Designing a Minibinder Against Cytosine Deaminase

This site on cytosine deaminase poses a problem of mixed chemistry. Nonpolar side chains, which favor burial, lie beside charged and polar groups, which need water or a suitable partner. A binder, here an 83-residue miniprotein, has to accommodate both. All structures and outcomes below are computed by a model, and none comes from an experiment.

Target sequence: MEKWDDLGLKIAYQEAIKGYEEGGVPIGGCLIDKDGKILGSGHNMRFQKDSATLHGEISTLENCGRMKGSVYKDCTLYTTLSPCDMCTGAILMYGIPRCVIGENVNFKGDGERYLTERGREVRVMDDAKCKAIMKKFIDERPQDWFEDIGE

Starting binder: NPEEIRKEAAMILIFPGLRHLRAAIDDFTDEEKKAILRNIIDNIGIVLPGFTYEEQKKELRQYLREEMSEESAERLIKLVDEL

The predicted pose of the binder on its target:
């Protein structure tokens, strides 16, 4: 499963860039199974769809479509930014065993701790590109960022 | 409407991988490019049931020619040929 971590984060990052180009919050995600099958990818759609819930991780899961619960048990969820409580809940609900996080400098809530306490593997890659695009957005549009995290 | 369903399936299953490659072809290693290409091939088989693996690869080569620059398409087609 770790074999695919560079691929998964690169796809999540490309989703984040696309989100930024669309005028949204640059947070992307990707879901890949143990065999390297890319089940879906997505990005935060708060501004694109006027959405209260479509953070990058939730958008990713939505784009995967309906799947049997057993499929999630062999997956890694990639996200460019540490997950909020809402997205953490989705990871926990489907029993996704691994979460790979691009960075947790621009944001770190309780999600990483909640995941590890519930037996999930968490890997923070501290990726410079993920940090850079998120910092750029926060510097340019701080109020839009605060809105996305419930502040 | 079967035609609209097939088009929607392609937008979900085929075009995201093509977009990732088009946007950032040099950011992926050849092994990573192959992983994306294998995924697209398998998903072509979902959208077009009854196609053999070789027919799925042929469809992917056509998508690459249509959606990529000539240079990028040639680079990716060489990788498809290795699959």
């Amino acid at each position: 499963m770790e074999k695919w971590d560079d691929l998964g984060l690169k796809i999540a990052y490309q989703e984040a860039i696309k989100g930024y180009e669309e005028g949204g919050v640059p947070i992307g995600g990707c879901l890949i199974d143990k065999d390297g099958k890319i089940l879906g990818s997505g990005h935060n759609m708060r501004f694109q769809k006027d959405s209260a819930t479509l953070h990058g991780e939730i958008s990713t899961l939505e784009n995967c479509g309906r799947m049997k619960g057993s499929v999630y048990k062999d997956c890694t969820l990639y996200t460019t930014l540490s997950p909020c409580d809402m997205c953490t809940g989705a990871i926990l609900m489907y029993g996704i065993p691994r979460c790979v996080i691009g960075e947790n400098v621009n944001f770190k809530g309780d999600g990483e701790r909640y995941l590890t306490e519930r037996g999930r593997e968490v890997r923070v890659m501290d990726d410079a590109k993920c940090k850079a695009i998120m910092k750029k957005f926060i510097d340019e549009r701080p109020q839009d960022w605060f809105e996305d995290i419930g502040e | 409407n079967p035609e609209e369903i097939r088009k929607e399936a392609a937008m979900i299953l085929i075009f995201p991988g093509l977009r990732h490659l088009r946007a950032a072809i040099d950011d992926f290693t050849d092994e990573e490019k192959k992983a994306i290409l294998r995924n697209i091939i398998d998903n072509i088989g979902i959208v077009l049931p009854g196609f053999t693996y070789e027919e799925q690869k042929k469809e992917l080569r056509q998508y690459l020619r249509e959606e990529m620059s000539e240079e990028s398409a040639e680079r990716l087609i060489k990788l498809v040929d290795e699959l």

At the start, the binder's first helix meets target Ile11 and Glu15, the following loop meets Leu7, Lys10, Ile11, Gln14 and Lys129, and the second helix meets Leu7, Lys10 and Ile38. Every change is made in the binder. Each mutant is compared with the reference, the best design so far, and its changes are carried forward only if it ranks higher.

What happens on changing glutamate 32 to lysine? This second-helix glutamate rests against target Leu7 and Lys10, forms a salt bridge with Lys10, and lies near the similarly charged Asp6.

Prediction: The mutant is far less likely to bind, by the model, which finds no reliable placement for it. Reversing the charge probably turns attraction to target Lys10 into repulsion, outweighing any relief near Asp6.

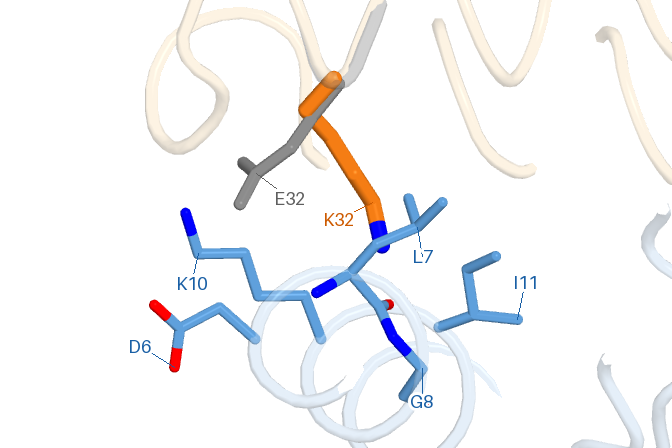
Glutamate 32 (gray) to lysine (orange), overlaid on the earlier pose, with target Asp6, Leu7, Lys10 and Ile11 in blue. Dashes in these pictures mark polar contacts in a single prediction; only those that persist from model to model count as bonds in the text.

What follows from changing proline 16 to arginine? The proline sits in the first helix and has no consistent contact with the target.

Prediction: Predicted affinity rises, and this mutant becomes the reference. Arg16 makes no steady contact either, but binder Arg19 gains a hydrogen bond to target Ser41, and binder Asp27 gains one to target Gln14. Proline lacks the backbone hydrogen that helices use for bonding, so removing it may let this helix settle better.

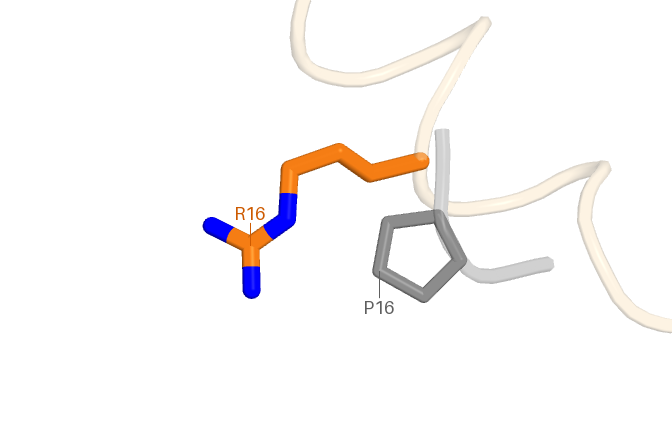
Proline 16 to arginine, with no target residue close enough to draw.

How does alanine 9 to arginine fare? This first-helix alanine has no lasting contact with the target.

Prediction: The predicted effect is negative, so the reference stands. The arginine finds no steady partner, and the contacts do not explain the decline.

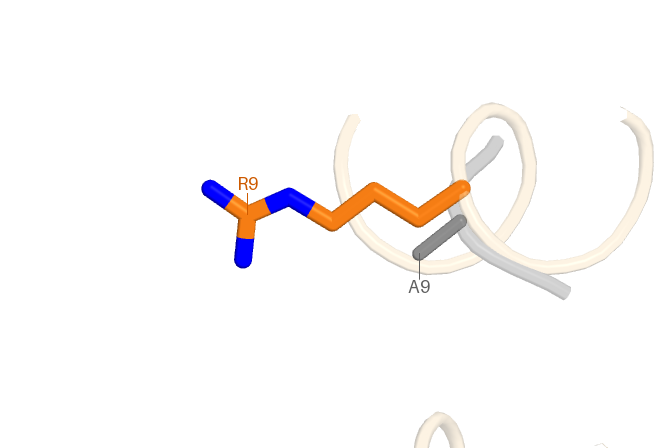
Alanine 9 to arginine, with no target residue in drawing range.

What about alanine 35 to valine? From the second helix, the alanine only grazes target Trp4 and Leu7.

Prediction: The model rates this mutant more likely to bind, and Val35 joins Arg16 in the reference. Valine packs against both target residues, its two extra carbons probably filling a nonpolar gap that alanine leaves open.

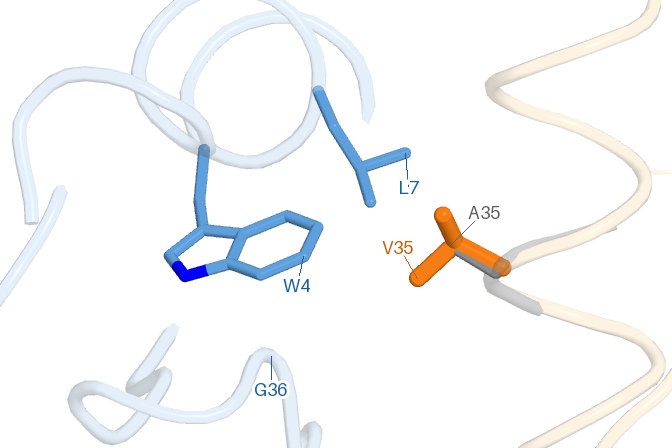
Alanine 35 to valine, beside target Trp4, Leu7 and Gly36.

What does phenylalanine 28 to aspartate do? This loop residue lies against target Leu7, Lys10, Ile11 and Gln14.

Prediction: Predicted affinity falls sharply, and the change is dropped. No dependable pose emerges. A short, charged side chain presumably cannot cover the nonpolar patch as the ring does, and is costly to withdraw from water.

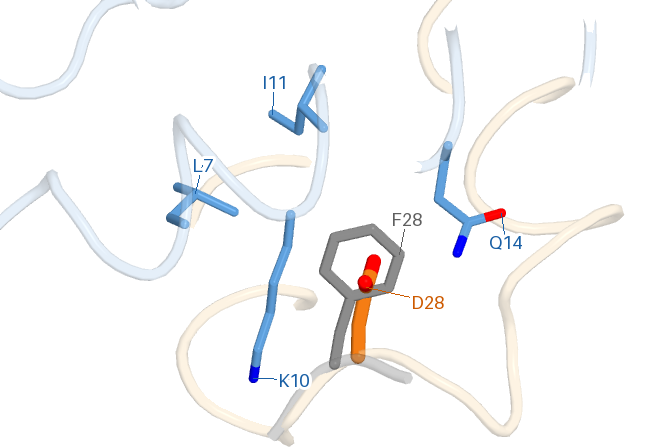
Phenylalanine 28 to aspartate, overlaid on the earlier pose, with target Leu7, Lys10, Ile11 and Gln14.

How does alanine 9 to arginine fare in the reference that carries Val35? The alanine again has no steady target contact.

Prediction: Here the predicted effect is positive, and Arg9 is kept. It brushes target Asn63, Cys64, Gly65 and Arg66. Binder Arg16 gains a hydrogen bond to the backbone of target Ser41, while binder Arg19 trades its bond to that serine for packing against target Lys18. Binder Phe28 loses contact with target Gln14. A subtly different seating may explain why the same change has opposite outcomes in two backgrounds.

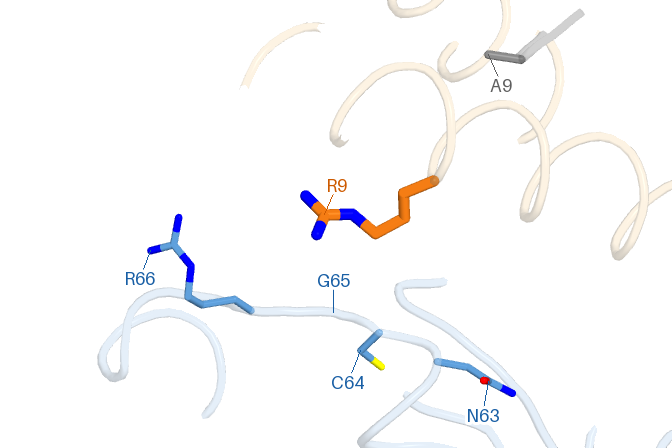
Alanine 9 to arginine, with the old binder overlaid on the new pose, near target Asn63, Cys64, Gly65 and Arg66.

What happens when alanine 23 to isoleucine is paired with glutamate 32 to alanine? The first-helix alanine lightly touches target Gln14, while the glutamate contacts target Leu7 and pairs with Lys10.

Prediction: The predicted effect is strongly negative, and neither change is kept. The model cannot place the binder with confidence. Added bulk at position 23, the lost salt bridge, or both could be responsible.

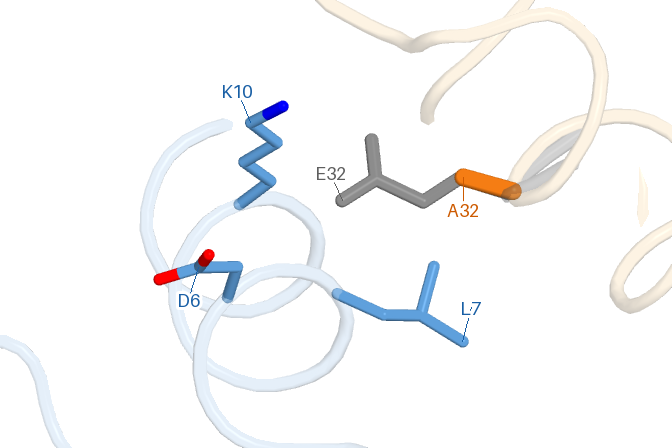
Glutamate 32 to alanine, overlaid on the earlier pose, with target Asp6, Leu7 and Lys10.

What comes of alanine 24 to asparagine? This loop alanine sits against target Gln14.

Prediction: Binding becomes much less likely, by the model, so alanine stays. Asparagine still rests on target Gln14, leaving the result unexplained by contacts. A larger, polar side chain may suit the loop's shape poorly.

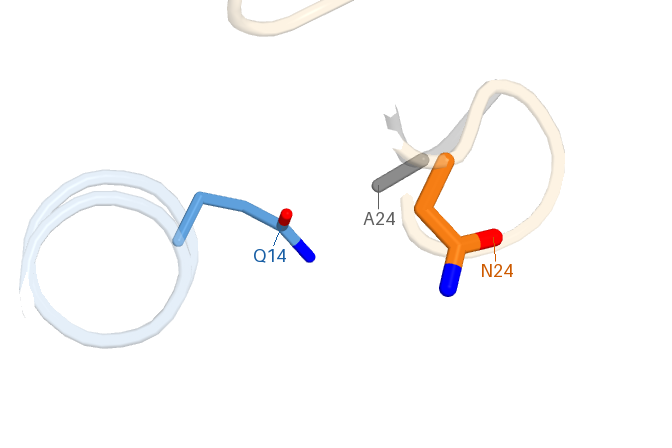
Alanine 24 to asparagine, beside target Gln14.

How does the design respond to leucine 48 to lysine? The leucine lies in a loop and has no regular target contact.

Prediction: Predicted affinity is about the same, and the reference is retained. Binder Arg9 gains contact with target Cys64, but the lysine has no steady partner, which probably explains why its charge matters little.

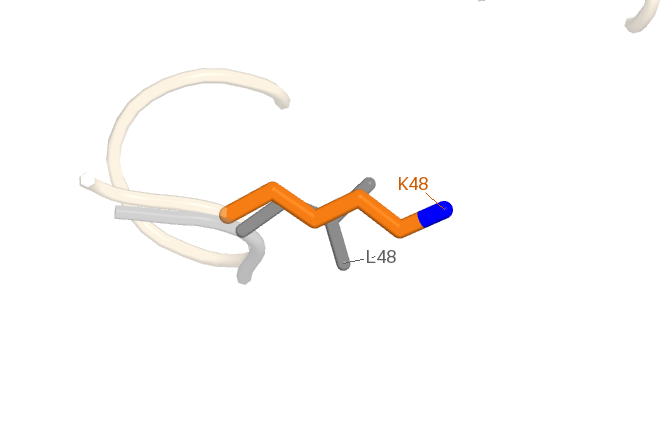
Leucine 48 to lysine, with no target residue near enough to show.

What does alanine 23 to isoleucine do alone? The alanine makes only glancing contact with target Gln14.

Prediction: Computed affinity falls steeply, and the change is discarded. Isoleucine likewise just grazes target Gln14. Binder His20 swaps its hydrogen bond to target Glu15 for packing, binder Arg16 gains a salt bridge to that glutamate, and binder Arg19 comes near the like charge of target Lys18. The branched side chain may shift the helix and disturb this polar network. This change alone could therefore account for the earlier double mutant's decline.

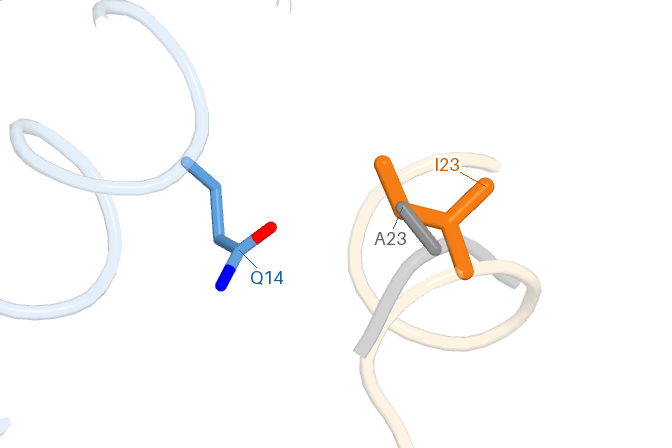
Alanine 23 to isoleucine, beside target Gln14.

What about leucine 48 to phenylalanine? The loop leucine makes no persistent contact with the target.

Prediction: The predicted effect is neutral, and leucine remains. The ring finds no steady contact either, suggesting that this position lies outside the interface.

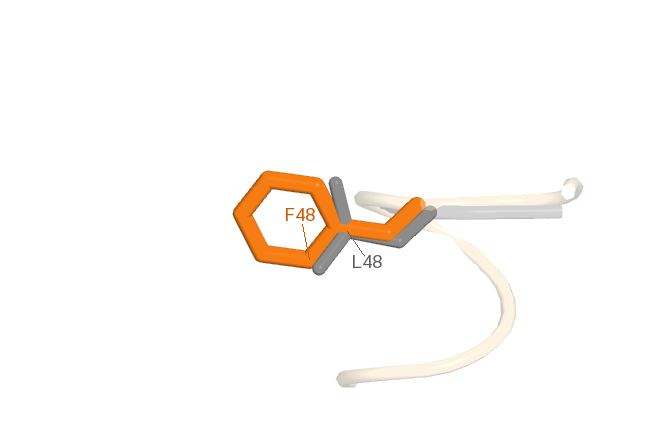
Leucine 48 to phenylalanine, with no target residue close enough to appear.

What follows from phenylalanine 28 to methionine? In this reference, the ring covers target Leu7, Lys10 and Ile11.

Prediction: By the model, this mutant is far less likely to bind, so Phe28 stays. Methionine reaches target Leu7 and Lys10 but loses Ile11. Binder Ala23 now packs against target Gln14, while binder Asp27 loses its hydrogen bond there and binder Arg19 leaves target Lys18. Taken with the aspartate result, this suggests that the patch needs the ring's breadth and rigidity as well as its nonpolar character.

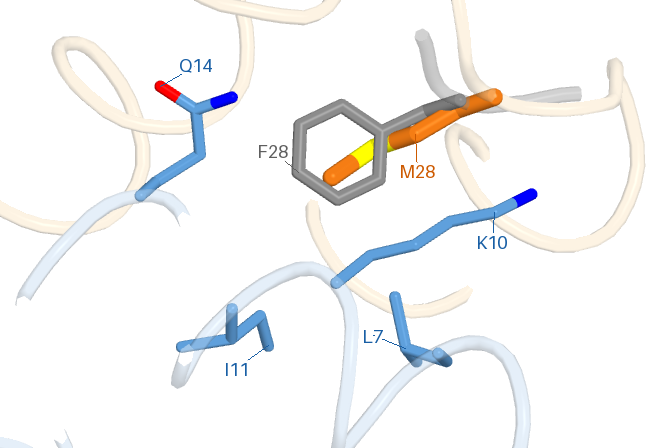
Phenylalanine 28 to methionine, among target Leu7, Lys10, Ile11 and Gln14.

What results from isoleucine 12 to alanine together with glycine 17 to leucine? Both sit in the first helix, and neither steadily touches the target.

Prediction: Modelled affinity rises, and both changes enter the reference. Leu17 packs against target Ile38, while Ala12 has no steady contact. Binder Arg16 gains a salt bridge to target Glu15, binder His20 settles against target Gln14 and Glu15, and binder Asp27 loses its hydrogen bond to that glutamine. Leucine plausibly adds nonpolar burial and steadies the helix, but neither change is tested alone, so the credit cannot be assigned.

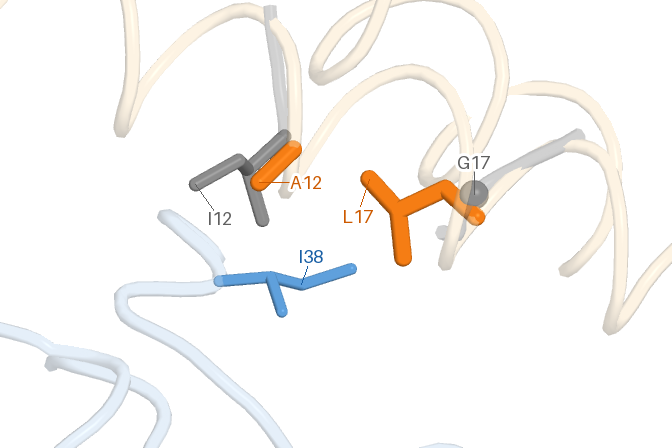
Glycine 17 to leucine and isoleucine 12 to alanine, with target Ile38.

How does glutamate 32 to tryptophan fare? The glutamate still lies near target Asp6, touches Leu7 and forms its salt bridge with Lys10.

Prediction: The predicted effect is negative, and glutamate is retained. Tryptophan packs against target Trp4 and Leu7, but the salt bridge disappears, as does the backbone hydrogen bond between binder Asp27 and target Lys10. The new nonpolar contact apparently does not repay those losses.

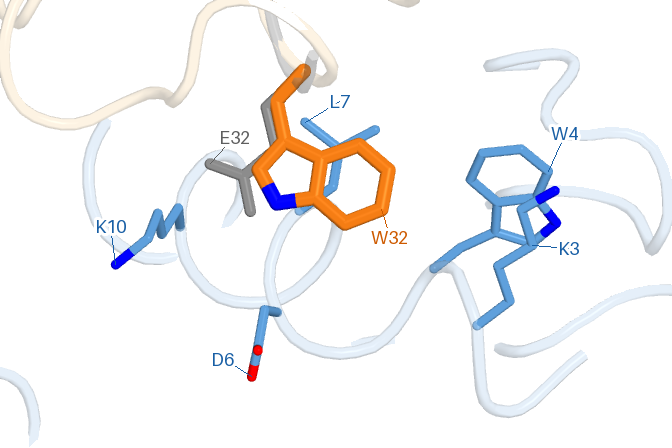
Glutamate 32 to tryptophan, with target Lys3, Trp4, Asp6, Leu7 and Lys10.

What happens with valine 35 to arginine plus isoleucine 36 to arginine? These second-helix neighbors both contact target Leu7, and the valine also meets target Trp4.

Prediction: Predicted affinity falls a long way, and the reference stands. The model yields no trustworthy arrangement of the complex. Placing two charges against a nonpolar surface is the likely cause, though their separate effects are unknown.

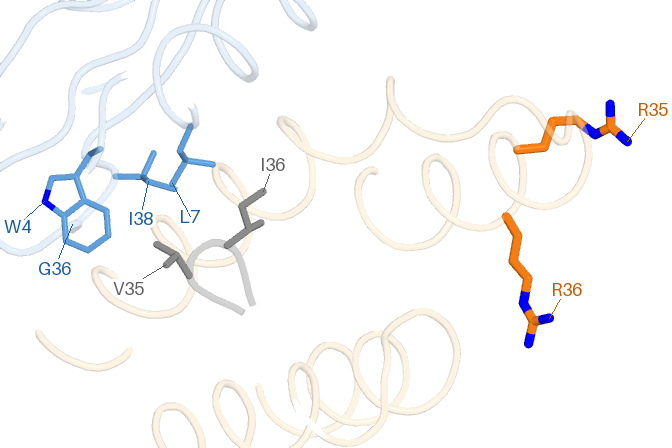
Valine 35 to arginine and isoleucine 36 to arginine, overlaid on the earlier pose, with target Trp4, Leu7, Gly36 and Ile38.

What comes of alanine 23 to serine? The alanine just brushes target Gln14.

Prediction: The mutant is about as likely to bind as the reference, by the model, and alanine stays. Serine makes the same light contact. Set beside the isoleucine result, this suggests that small size matters more here than polarity.

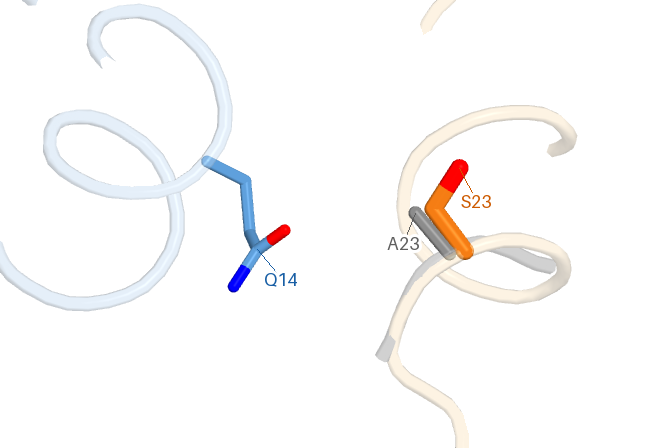
Alanine 23 to serine, beside target Gln14.

What does arginine 16 to alanine do? This first-helix arginine forms a salt bridge with target Glu15 and a hydrogen bond to the backbone of target Ser41.

Prediction: Predicted affinity holds roughly level, and the reference keeps Arg16. Alanine scarcely reaches those two target residues, while binder Leu13 gains contact with target Ile38. That contact may compensate, or the earlier gain at position 16 may owe more to removing proline than to adding arginine.

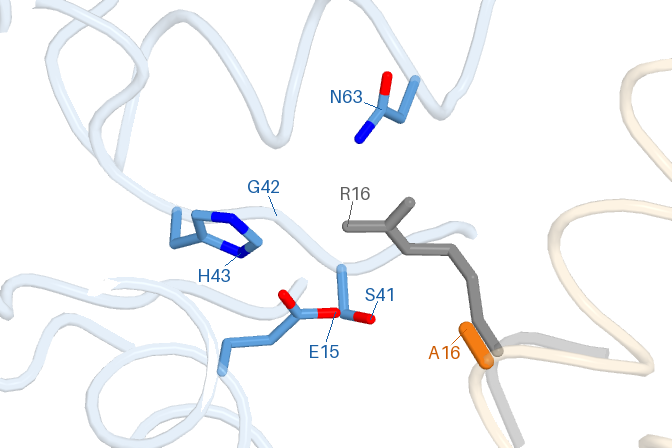
Arginine 16 to alanine, with target Glu15, Ser41, Gly42, His43 and Asn63.

The best design overall carries alanine 9 to arginine, isoleucine 12 to alanine, proline 16 to arginine, glycine 17 to leucine and alanine 35 to valine. The model rates it far more likely to bind than the start and is confident of its interface.

Final binder: NPEEIRKERAMALIFRLLRHLRAAIDDFTDEEKKVILRNIIDNIGIVLPGFTYEEQKKELRQYLREEMSEESAERLIKLVDEL

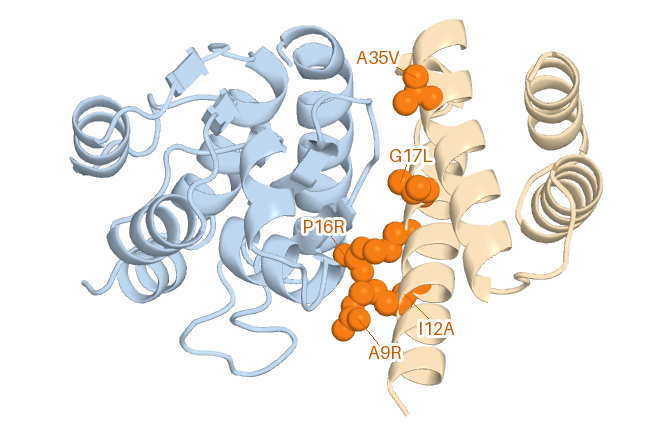
The whole final complex, with the target in pale blue, the binder in pale orange and side chains that differ from the start as orange spheres.

For this target, the predictions favor a binder with a well-fitted nonpolar center: an aromatic ring at position 28 over target Leu7, Lys10 and Ile11, valine at 35 against target Trp4 and Leu7, and isoleucine at 36 alongside. Leucine at 17, favored together with alanine at 12, extends the packing to target Ile38.

Around that center, they favor glutamate at binder position 32 to pair with target Lys10. The modelled interface also uses binder Arg19 and His20 at target Glu15, binder Asp27 at target Lys10 and Lys129, and binder Asn39 along the backbone of target Gly36 and Ile38, although no mutant changes these four residues. Binder position 16 accepts arginine or alanine, both suited to a helix. Arginine at 9, which ends up against target Gly65, depends on its background, and position 48 tolerates both replacements tried.

The predictions favor keeping binder positions 23 and 24 small, and avoiding proline at 16, loss of the ring at 28, a positive charge or tryptophan at 32, and paired arginines at 35 and 36.